# Shaping a nanobody against an IclR-type helix-turn-helix protein

The target is an HTH iclR-type domain-containing protein from Mesorhizobium: MPGNGRTVGMLNSPKERAKRCILIEMMLGIQEAIAKLEFDGEVSLVLMAVRLGHYQGKPLDITSLAGATSLPRTTVLRHIRLLEANDRIAIKRGSRRTVVTLNGKAETKFTKPFYQRVERIVREASRDLSILDTKTID

The starting binder is a nanobody: QVQLQESGGGLVQAGGSLRLSCAASGSIFFTNKMGWYRQAPGKQREFVAISFYGLTEYAGSVKGRFTISRDNAKNTVYLQMNSLEPEDTAVYYCNVSRWGENYWGQGTQVTVSA

In silico complex, binder last:
């Protein structure tokens, strides 16, 4: 492809800057929503990965949780023990693998409002990007 | 917190013009999705205009007649309303949106007589 050399103008065009602002605002808003949960960000991230596996009917093992969260395996183990102690997850130990599922107290008063707010943030960003796509910006 | 104060509403004859202002105070922001909505008696609140990230967008019914603008130094958004029609009669609300939260003013009445 002869056109793969980009100019600074393409990287910093008004349209590109608007797109980055929209995406950054979305990510900052999601981070703020996570910061209001009951656990710190890394623990909350591990719980989200456990929740994903549980909802998909494919509970994740420790190695998969580490991959999904981009956290070291030893860090994931520490967070899982904390979540188990708070009755959010259950650890099922087999001879070769440890898998993690949600427990009965995984649904808290924070759960539904969090996902509702994240959904609003994402939908708002999506609408803004759609508007941007229809505009000519010099 | 965020507080919004609309002004500039009133009674005007069809074909006339009004300029609405919305001043934002509190720890806001320049991210800066500011807009206007309106609600006529017995109807649901509807979108009028929005300004964000160097973009503007208008409801089809007001495009070409209304212009949104802003003064970032004053944290103020304006709505210039020209060629007003009786169906533009409504309470006009300023809106600021941030991180999935919406902030609304108390509204300013615009009445367009035939």
């Amino acid at each position: 492809m002869p056109g793969n050399g980009r100019t600074v103008g393409m990287l910093n065009s008004p349209k590109e800057r608007a797109k980055r602002c929209i995406l950054i605002e979305m990510m900052l808003g999601i981070q703020e929503a996570i910061a209001k949960l009951e656990f710190d960000g890394e623990v909350s991230l591990v719980l989200m990965a456990v929740r994903l596996g549980h909802y998909q009917g494919k509970p994740l093992d420790i190695t998969s949780l580490a991959g999904a969260t981009s956290l070291p395996r030893t860090t994931v183990l520490r967070h899982i023990r904390l979540l188990e102690a708070n009755d959010r997850i259950a650890i099922k130990r087999g001879s070769r693998r440890t898998v993690v599922t949600l427990n009965g107290k995984a649904e808290t008063k924070f759960t539904k409002p969090f996902y509702q707010r994240v959904e609003r943030i994402v939908r708002e960003a999506s609408r803004d990007l759609s508007i941007l796509d229809t505009k000519t910006i010099d | 917190q965020v507080q919004l104060q609309e002004s500039g509403g009133g009674l005007v004859q069809a074909g006339g013009s009004l300029r609405l202002s919305c001043a934002a105070s509190g720890s806001i922001f320049f991210t800066n999705k500011m807009g206007w909505y309106r609600q006529a008696p017995g109807k649901q609140r509807e979108f009028v205009a929005i300004s964000f990230y160097g973009l503007t967008e208008y409801a089809g019914s007001v495009k070409g007649r209304f212009t949104i603008s802003r003064d970032n130094a004053k944290n103020t958004v304006y709505l210039q309303m020209n060629s007003l029609e009786p169906e533009d009669t409504a309470v006009y609300y300023c809106n600021v949106s941030r991180w999935g939260e919406n902030y609304w003013g108390q509204g300013t009445q615009v009445t367009v007589s035939a």

The site is mostly helical, with one stretch from target Ala18 to Glu32 and another from Arg117 to Leu132, followed by a loop carrying Lys135 and Ile137. The nanobody meets it with three binding loops, CDR1, CDR2 and CDR3. Numbering is sequential along each chain and follows no antibody scheme. However plausible, the structures and binding effects here are computed, not measured.

## The CDR2 side of the interface

What happens when binder tyrosine 53 changes to lysine?

Prediction: The modelled interaction gets weaker. Tyr53 rests against target Cys21, Ile22 and Glu25, and a flexible, charged chain may replace its ring poorly. The variant cannot be placed reliably, so its contacts are unknown.

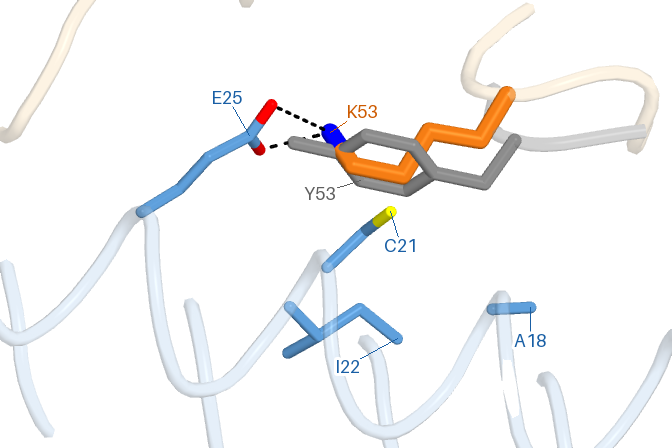
Tyrosine 53 to lysine, with the old side chain gray, the new one orange, and target Ala18, Cys21, Ile22 and Glu25 blue. In every panel, a dashed line is a polar contact in that particular model; the text follows the consensus of the predictions, so the two can differ.

What does changing nearby leucine 55 to lysine do?

Prediction: Predicted affinity falls. Leu55 lies against target Leu132 and Ile137, a nonpolar surface that probably suits a charge badly, although the lysine design has no dependable pose to confirm this.

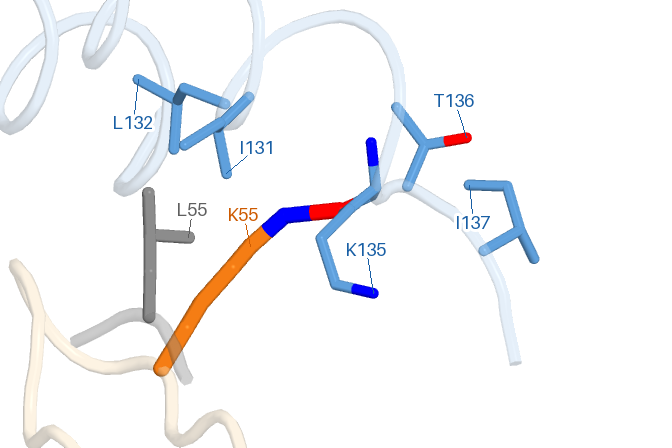
Leucine 55 to lysine, beside target Leu132, Lys135 and Ile137.

And the opposite charge, leucine 55 to aspartate?

Prediction: This too is expected to be a weaker binder, again of uncertain placement. That both charges lose suggests leucine's hydrophobic contact matters.

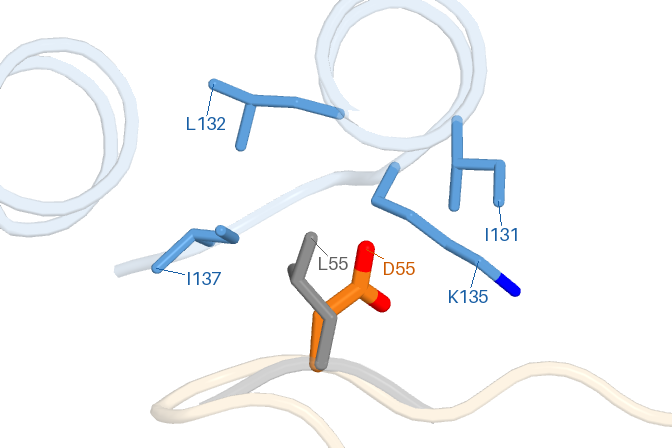
Leucine 55 to aspartate, laid onto the earlier pose near target Leu132, Lys135 and Ile137.

## CDR3 and CDR1 along the helices

How do serine 97 to glycine and glycine 100 to isoleucine fare together?

Prediction: Predicted binding is weaker. Binder Ser97 only grazes target Glu124, while the Gly100 backbone hydrogen-bonds to target Arg120. The pair may disturb the shape of CDR3, but no trustworthy pose emerges and neither change can be blamed alone.

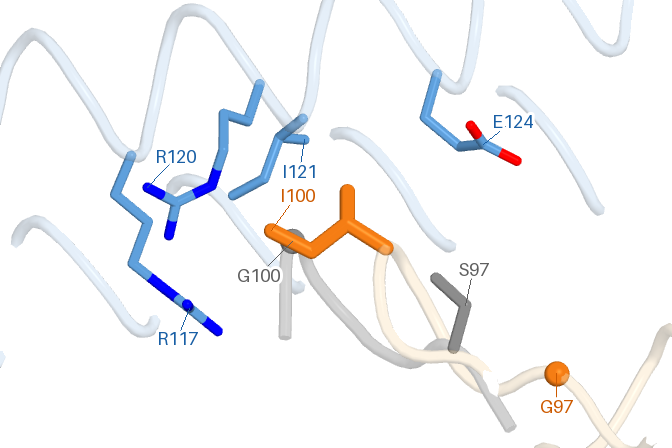
Serine 97 to glycine and glycine 100 to isoleucine, near target Arg117, Arg120, Ile121 and Glu124.

What follows from changing lysine 33 to aspartate in CDR1?

Prediction: The modelled interaction weakens. Lys33 forms salt bridges with target Glu124 and Asp128. Aspartate would plausibly be repelled by both, though its position is unresolved.

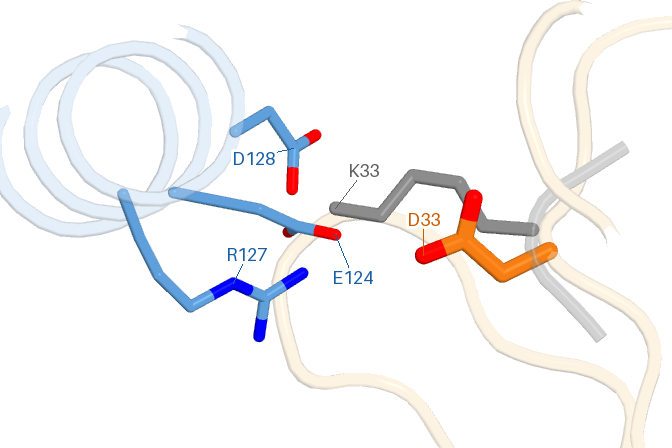
Lysine 33 to aspartate, with target Glu124, Arg127 and Asp128.

Does changing binder glutamate 101 to aspartate matter?

Prediction: Yes, predicted affinity falls. Glu101 makes a salt bridge with target Arg117, which the shorter aspartate may struggle to reach. No reliable pose is available to check this, and the starting sequence remains the best design so far.

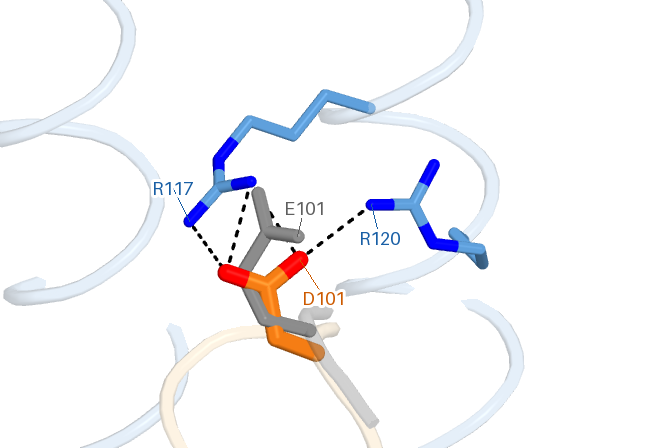
Glutamate 101 to aspartate, with target Arg117 and Arg120.

What about binder glycine 100 to tyrosine?

Prediction: Predicted binding is stronger, and the change is kept. Where glycine offers a backbone hydrogen bond, Tyr100 nestles against target Glu25, Met26, Ile121, Glu124, Ala125 and Asp128, and hydrogen-bonds to Asp128. Bridging both helices with a polar-tipped ring apparently outweighs two losses: the salt bridge from binder Lys33 to target Glu124, and the contact of binder Trp99 with target Gly29.

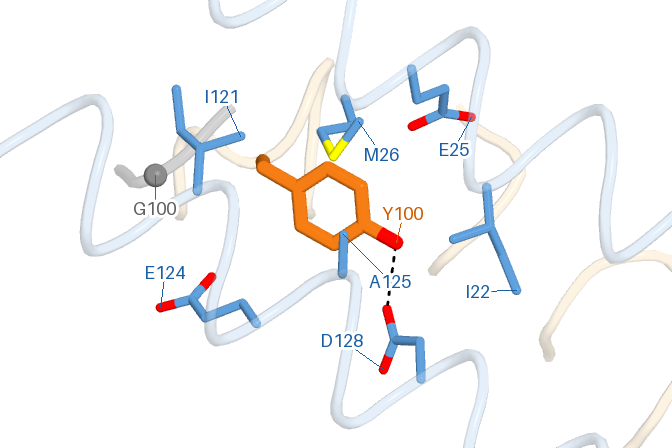
Glycine 100 to tyrosine, among target Glu25, Met26, Ile121, Glu124, Ala125 and Asp128.

## Polar contacts at Glu124 and Lys135 of the target

With Tyr100 in place, what does changing asparagine 102 to glycine do?

Prediction: Predicted affinity stays about the same. The hydrogen bond from Asn102 to target Glu124 disappears, and glycine makes no lasting contact, while binder Lys33 gains contact with target Asp128. The bond may be worth little, or its loss may be offset. Asn102 stays.

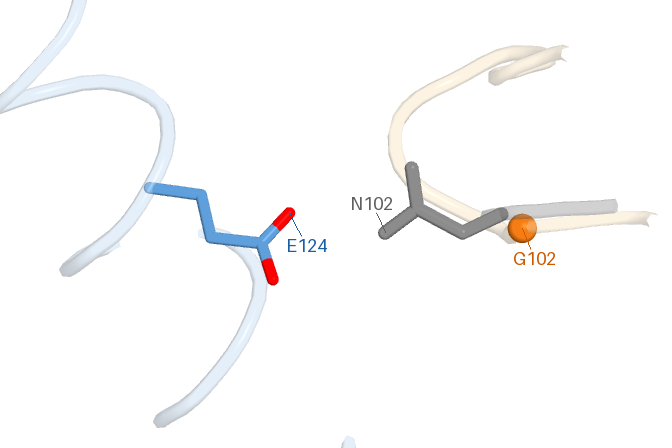
Asparagine 102 to glycine, beside target Glu124.

How does the binder respond when glutamate 57 changes to aspartate?

Prediction: The modelled interaction is essentially unchanged. Either acid forms a salt bridge with target Lys135, and aspartate also rests against it, so length seems unimportant here. Glu57 is retained.

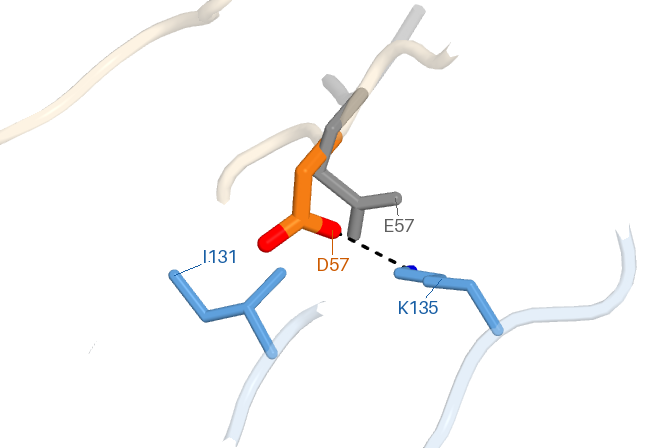
Glutamate 57 to aspartate, with target Ile131 and Lys135.

## The aromatic positions of CDR3 and CDR2

What is the effect of changing binder tryptophan 99 to phenylalanine?

Prediction: Predicted affinity rises. Phenylalanine keeps tryptophan's contacts with target Glu25, Leu28 and Glu32 and adds a backbone hydrogen bond to Glu25. The smaller ring may let the loop settle more comfortably. The best design so far now carries Phe99 and Tyr100.

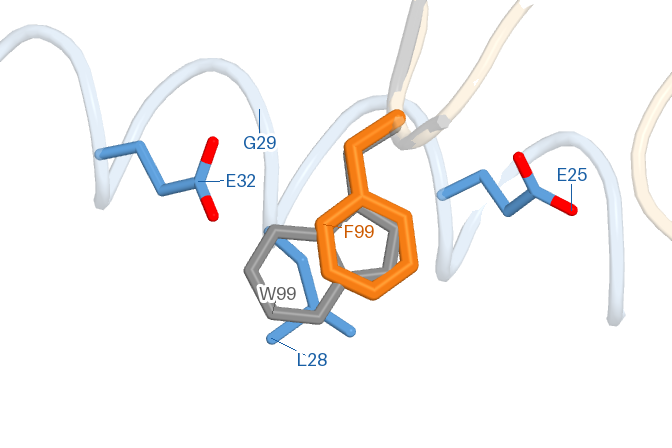
Tryptophan 99 to phenylalanine, against target Glu25, Leu28, Gly29 and Glu32.

Next door, what does changing tyrosine 100 to tryptophan do?

Prediction: This design is expected to be a far weaker binder, and it finds no convincing pose. Tryptophan is probably too bulky for the space tyrosine fills between the helices, and it lacks the hydroxyl that can bond to target Asp128.

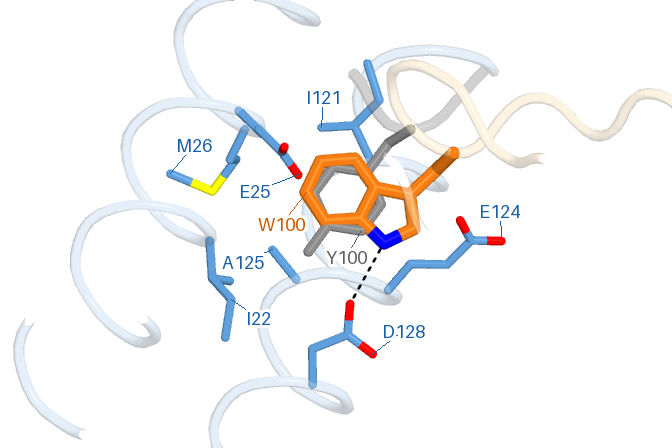
Tyrosine 100 to tryptophan, among target Glu25, Met26, Ile121 and Asp128.

What if CDR2 takes two changes, tyrosine 53 to glycine and leucine 55 to phenylalanine?

Prediction: Predicted binding is weaker. Tyr53 covers target Ala18, Cys21 and Ile22 and hydrogen-bonds to Glu25, whereas glycine merely brushes Ala18. Phe55 keeps target Leu132 and Lys135 but trades Ile137 for Ala18. Binder Asn32 gains a backbone hydrogen bond to target Glu25, while binder Glu101 loses a salt bridge with target Arg120 and nears the like-charged Glu32. Losing the tyrosine ring is a plausible cost, but the two changes cannot be separated.

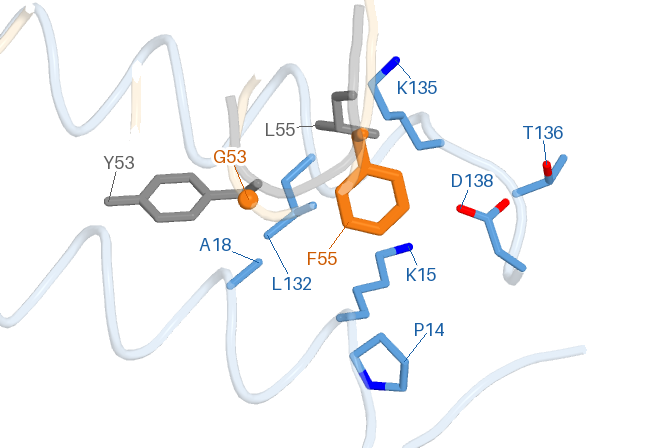
Tyrosine 53 to glycine and leucine 55 to phenylalanine, near target Ala18, Leu132 and Lys135.

How does the binder fare with both tyrosine 53 to tryptophan and tyrosine 100 to threonine?

Prediction: Predicted affinity falls sharply, and the binder's placement is uncertain. Threonine is probably too short to span the helices, and tryptophan may fit poorly by target Cys21 and Ile22. Either or both could be responsible.

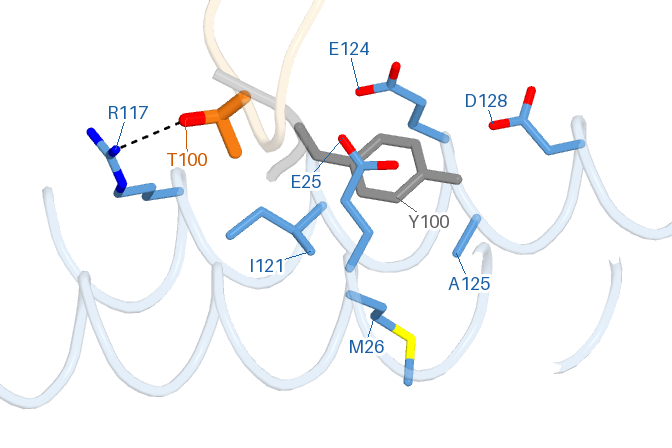
Tyrosine 100 to threonine, with target Glu25, Met26, Ile121 and Asp128.

What comes of changing binder phenylalanine 99 to leucine?

Prediction: The modelled interaction gets weaker, so Phe99 stays. Leucine still touches target Glu25 and Leu28, but exchanges Glu32 for Gly29, and its backbone hydrogen bond goes to Arg117 instead of Glu25. Binder Glu101 also loses its salt bridge with target Arg120. A flat ring may seat the loop better.

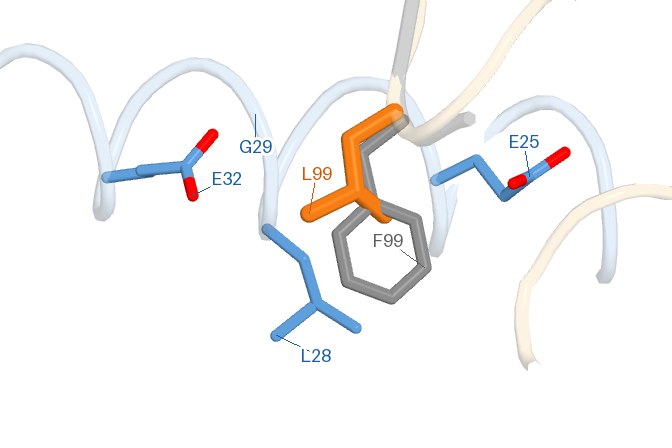
Phenylalanine 99 to leucine, against target Glu25, Leu28, Gly29 and Glu32.

## Around the target's acidic side chains

What happens when the binder combines threonine 31 to isoleucine with serine 97 to arginine?

Prediction: This design is expected to be a stronger binder, and both changes carry forward. Ser97 hardly reaches target Glu25, but the long, positive Arg97 forms salt bridges with target Glu124 and Asp128. Residue 31 makes no steady contact before or after, so arginine is the likelier cause, though it is not tested alone. The gain comes despite losing the Lys33 salt bridge to target Asp128, the Leu55 contact with target Leu132 and the Phe99 backbone bond to target Glu25.

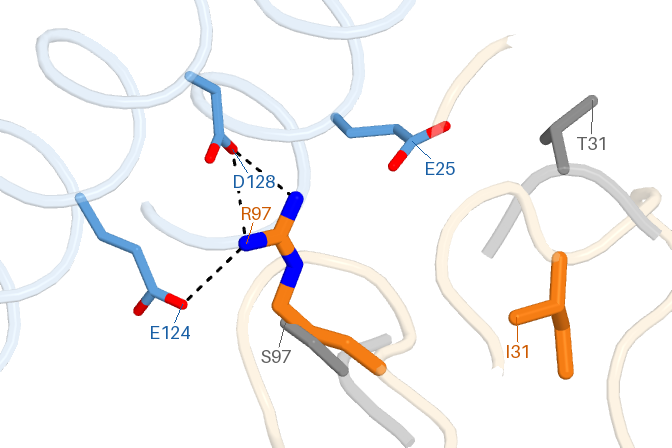
Threonine 31 to isoleucine and serine 97 to arginine, with target Glu25, Glu124 and Asp128.

What about binder asparagine 102 to histidine?

Prediction: Predicted binding is weaker. Asn102 now only skims target Glu124, whereas histidine presses against it and hydrogen-bonds to it. Binder Tyr53 loses contact with target Glu25, but the contacts do not clearly explain the result.

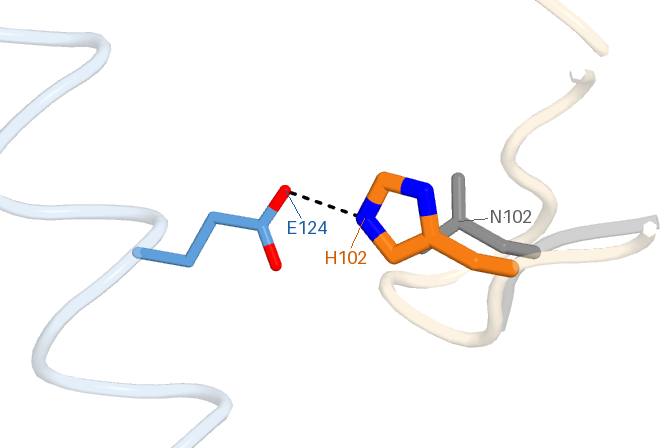
Asparagine 102 to histidine, beside target Glu124.

How does changing binder phenylalanine 99 to lysine turn out?

Prediction: Predicted affinity falls. Lysine replaces the ring's contacts at target Glu25 and Leu28 with a salt bridge to Glu32 and a backbone hydrogen bond to Arg117, and the nanobody shifts. Binder Arg98 loses its own bridge to Glu32, and Leu55 leaves target Lys135 and Ile137. Binder Phe47 and Ile50 now meet Ile137, and Lys33 regains target Asp128, apparently without making up the loss.

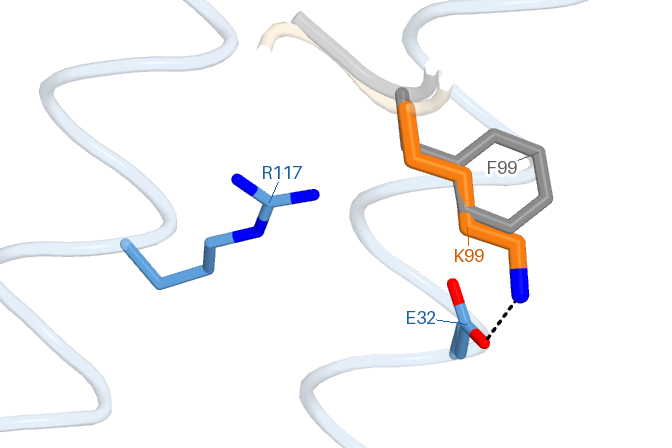
Phenylalanine 99 to lysine, with the old binder laid onto the new pose near target Glu32 and Arg117.

## The whole interface

The best design overall carries threonine 31 to isoleucine, serine 97 to arginine, tryptophan 99 to phenylalanine and glycine 100 to tyrosine. Its predicted binding is far stronger than at the start, and its interface is modelled with confidence.

Its sequence is: QVQLQESGGGLVQAGGSLRLSCAASGSIFFINKMGWYRQAPGKQREFVAISFYGLTEYAGSVKGRFTISRDNAKNTVYLQMNSLEPEDTAVYYCNVRRFYENYWGQGTQVTVSA

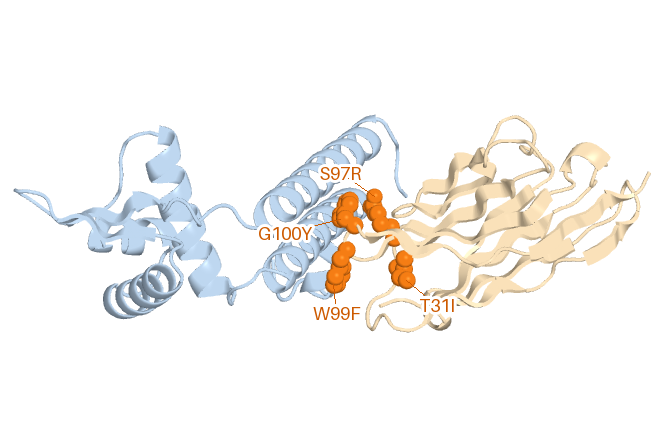
The final complex, with the target pale blue, the binder pale orange and the changed side chains as orange spheres.

The predictions favor a CDR3 with tyrosine at 100 between the target's helices, phenylalanine at 99 against target Glu25 and Leu28, and probably arginine at 97 facing target Glu124 and Asp128. In CDR2 they favor tyrosine at 53 and leucine at 55, alongside Phe52 on target Asp128 and Ile131. Salt bridges complete the site: binder Arg98 to target Glu32, glutamate in preference to aspartate at 101 for target Arg117, and either acid at 57 for target Lys135.

They disfavor charge at binder position 55, lysine at 53, aspartate at 33, leucine or lysine at 99, histidine at 102 and especially tryptophan at 100. An added hydrogen bond or salt bridge is not enough by itself: the modelled target rewards rings of fitting size, with complementary charges around them.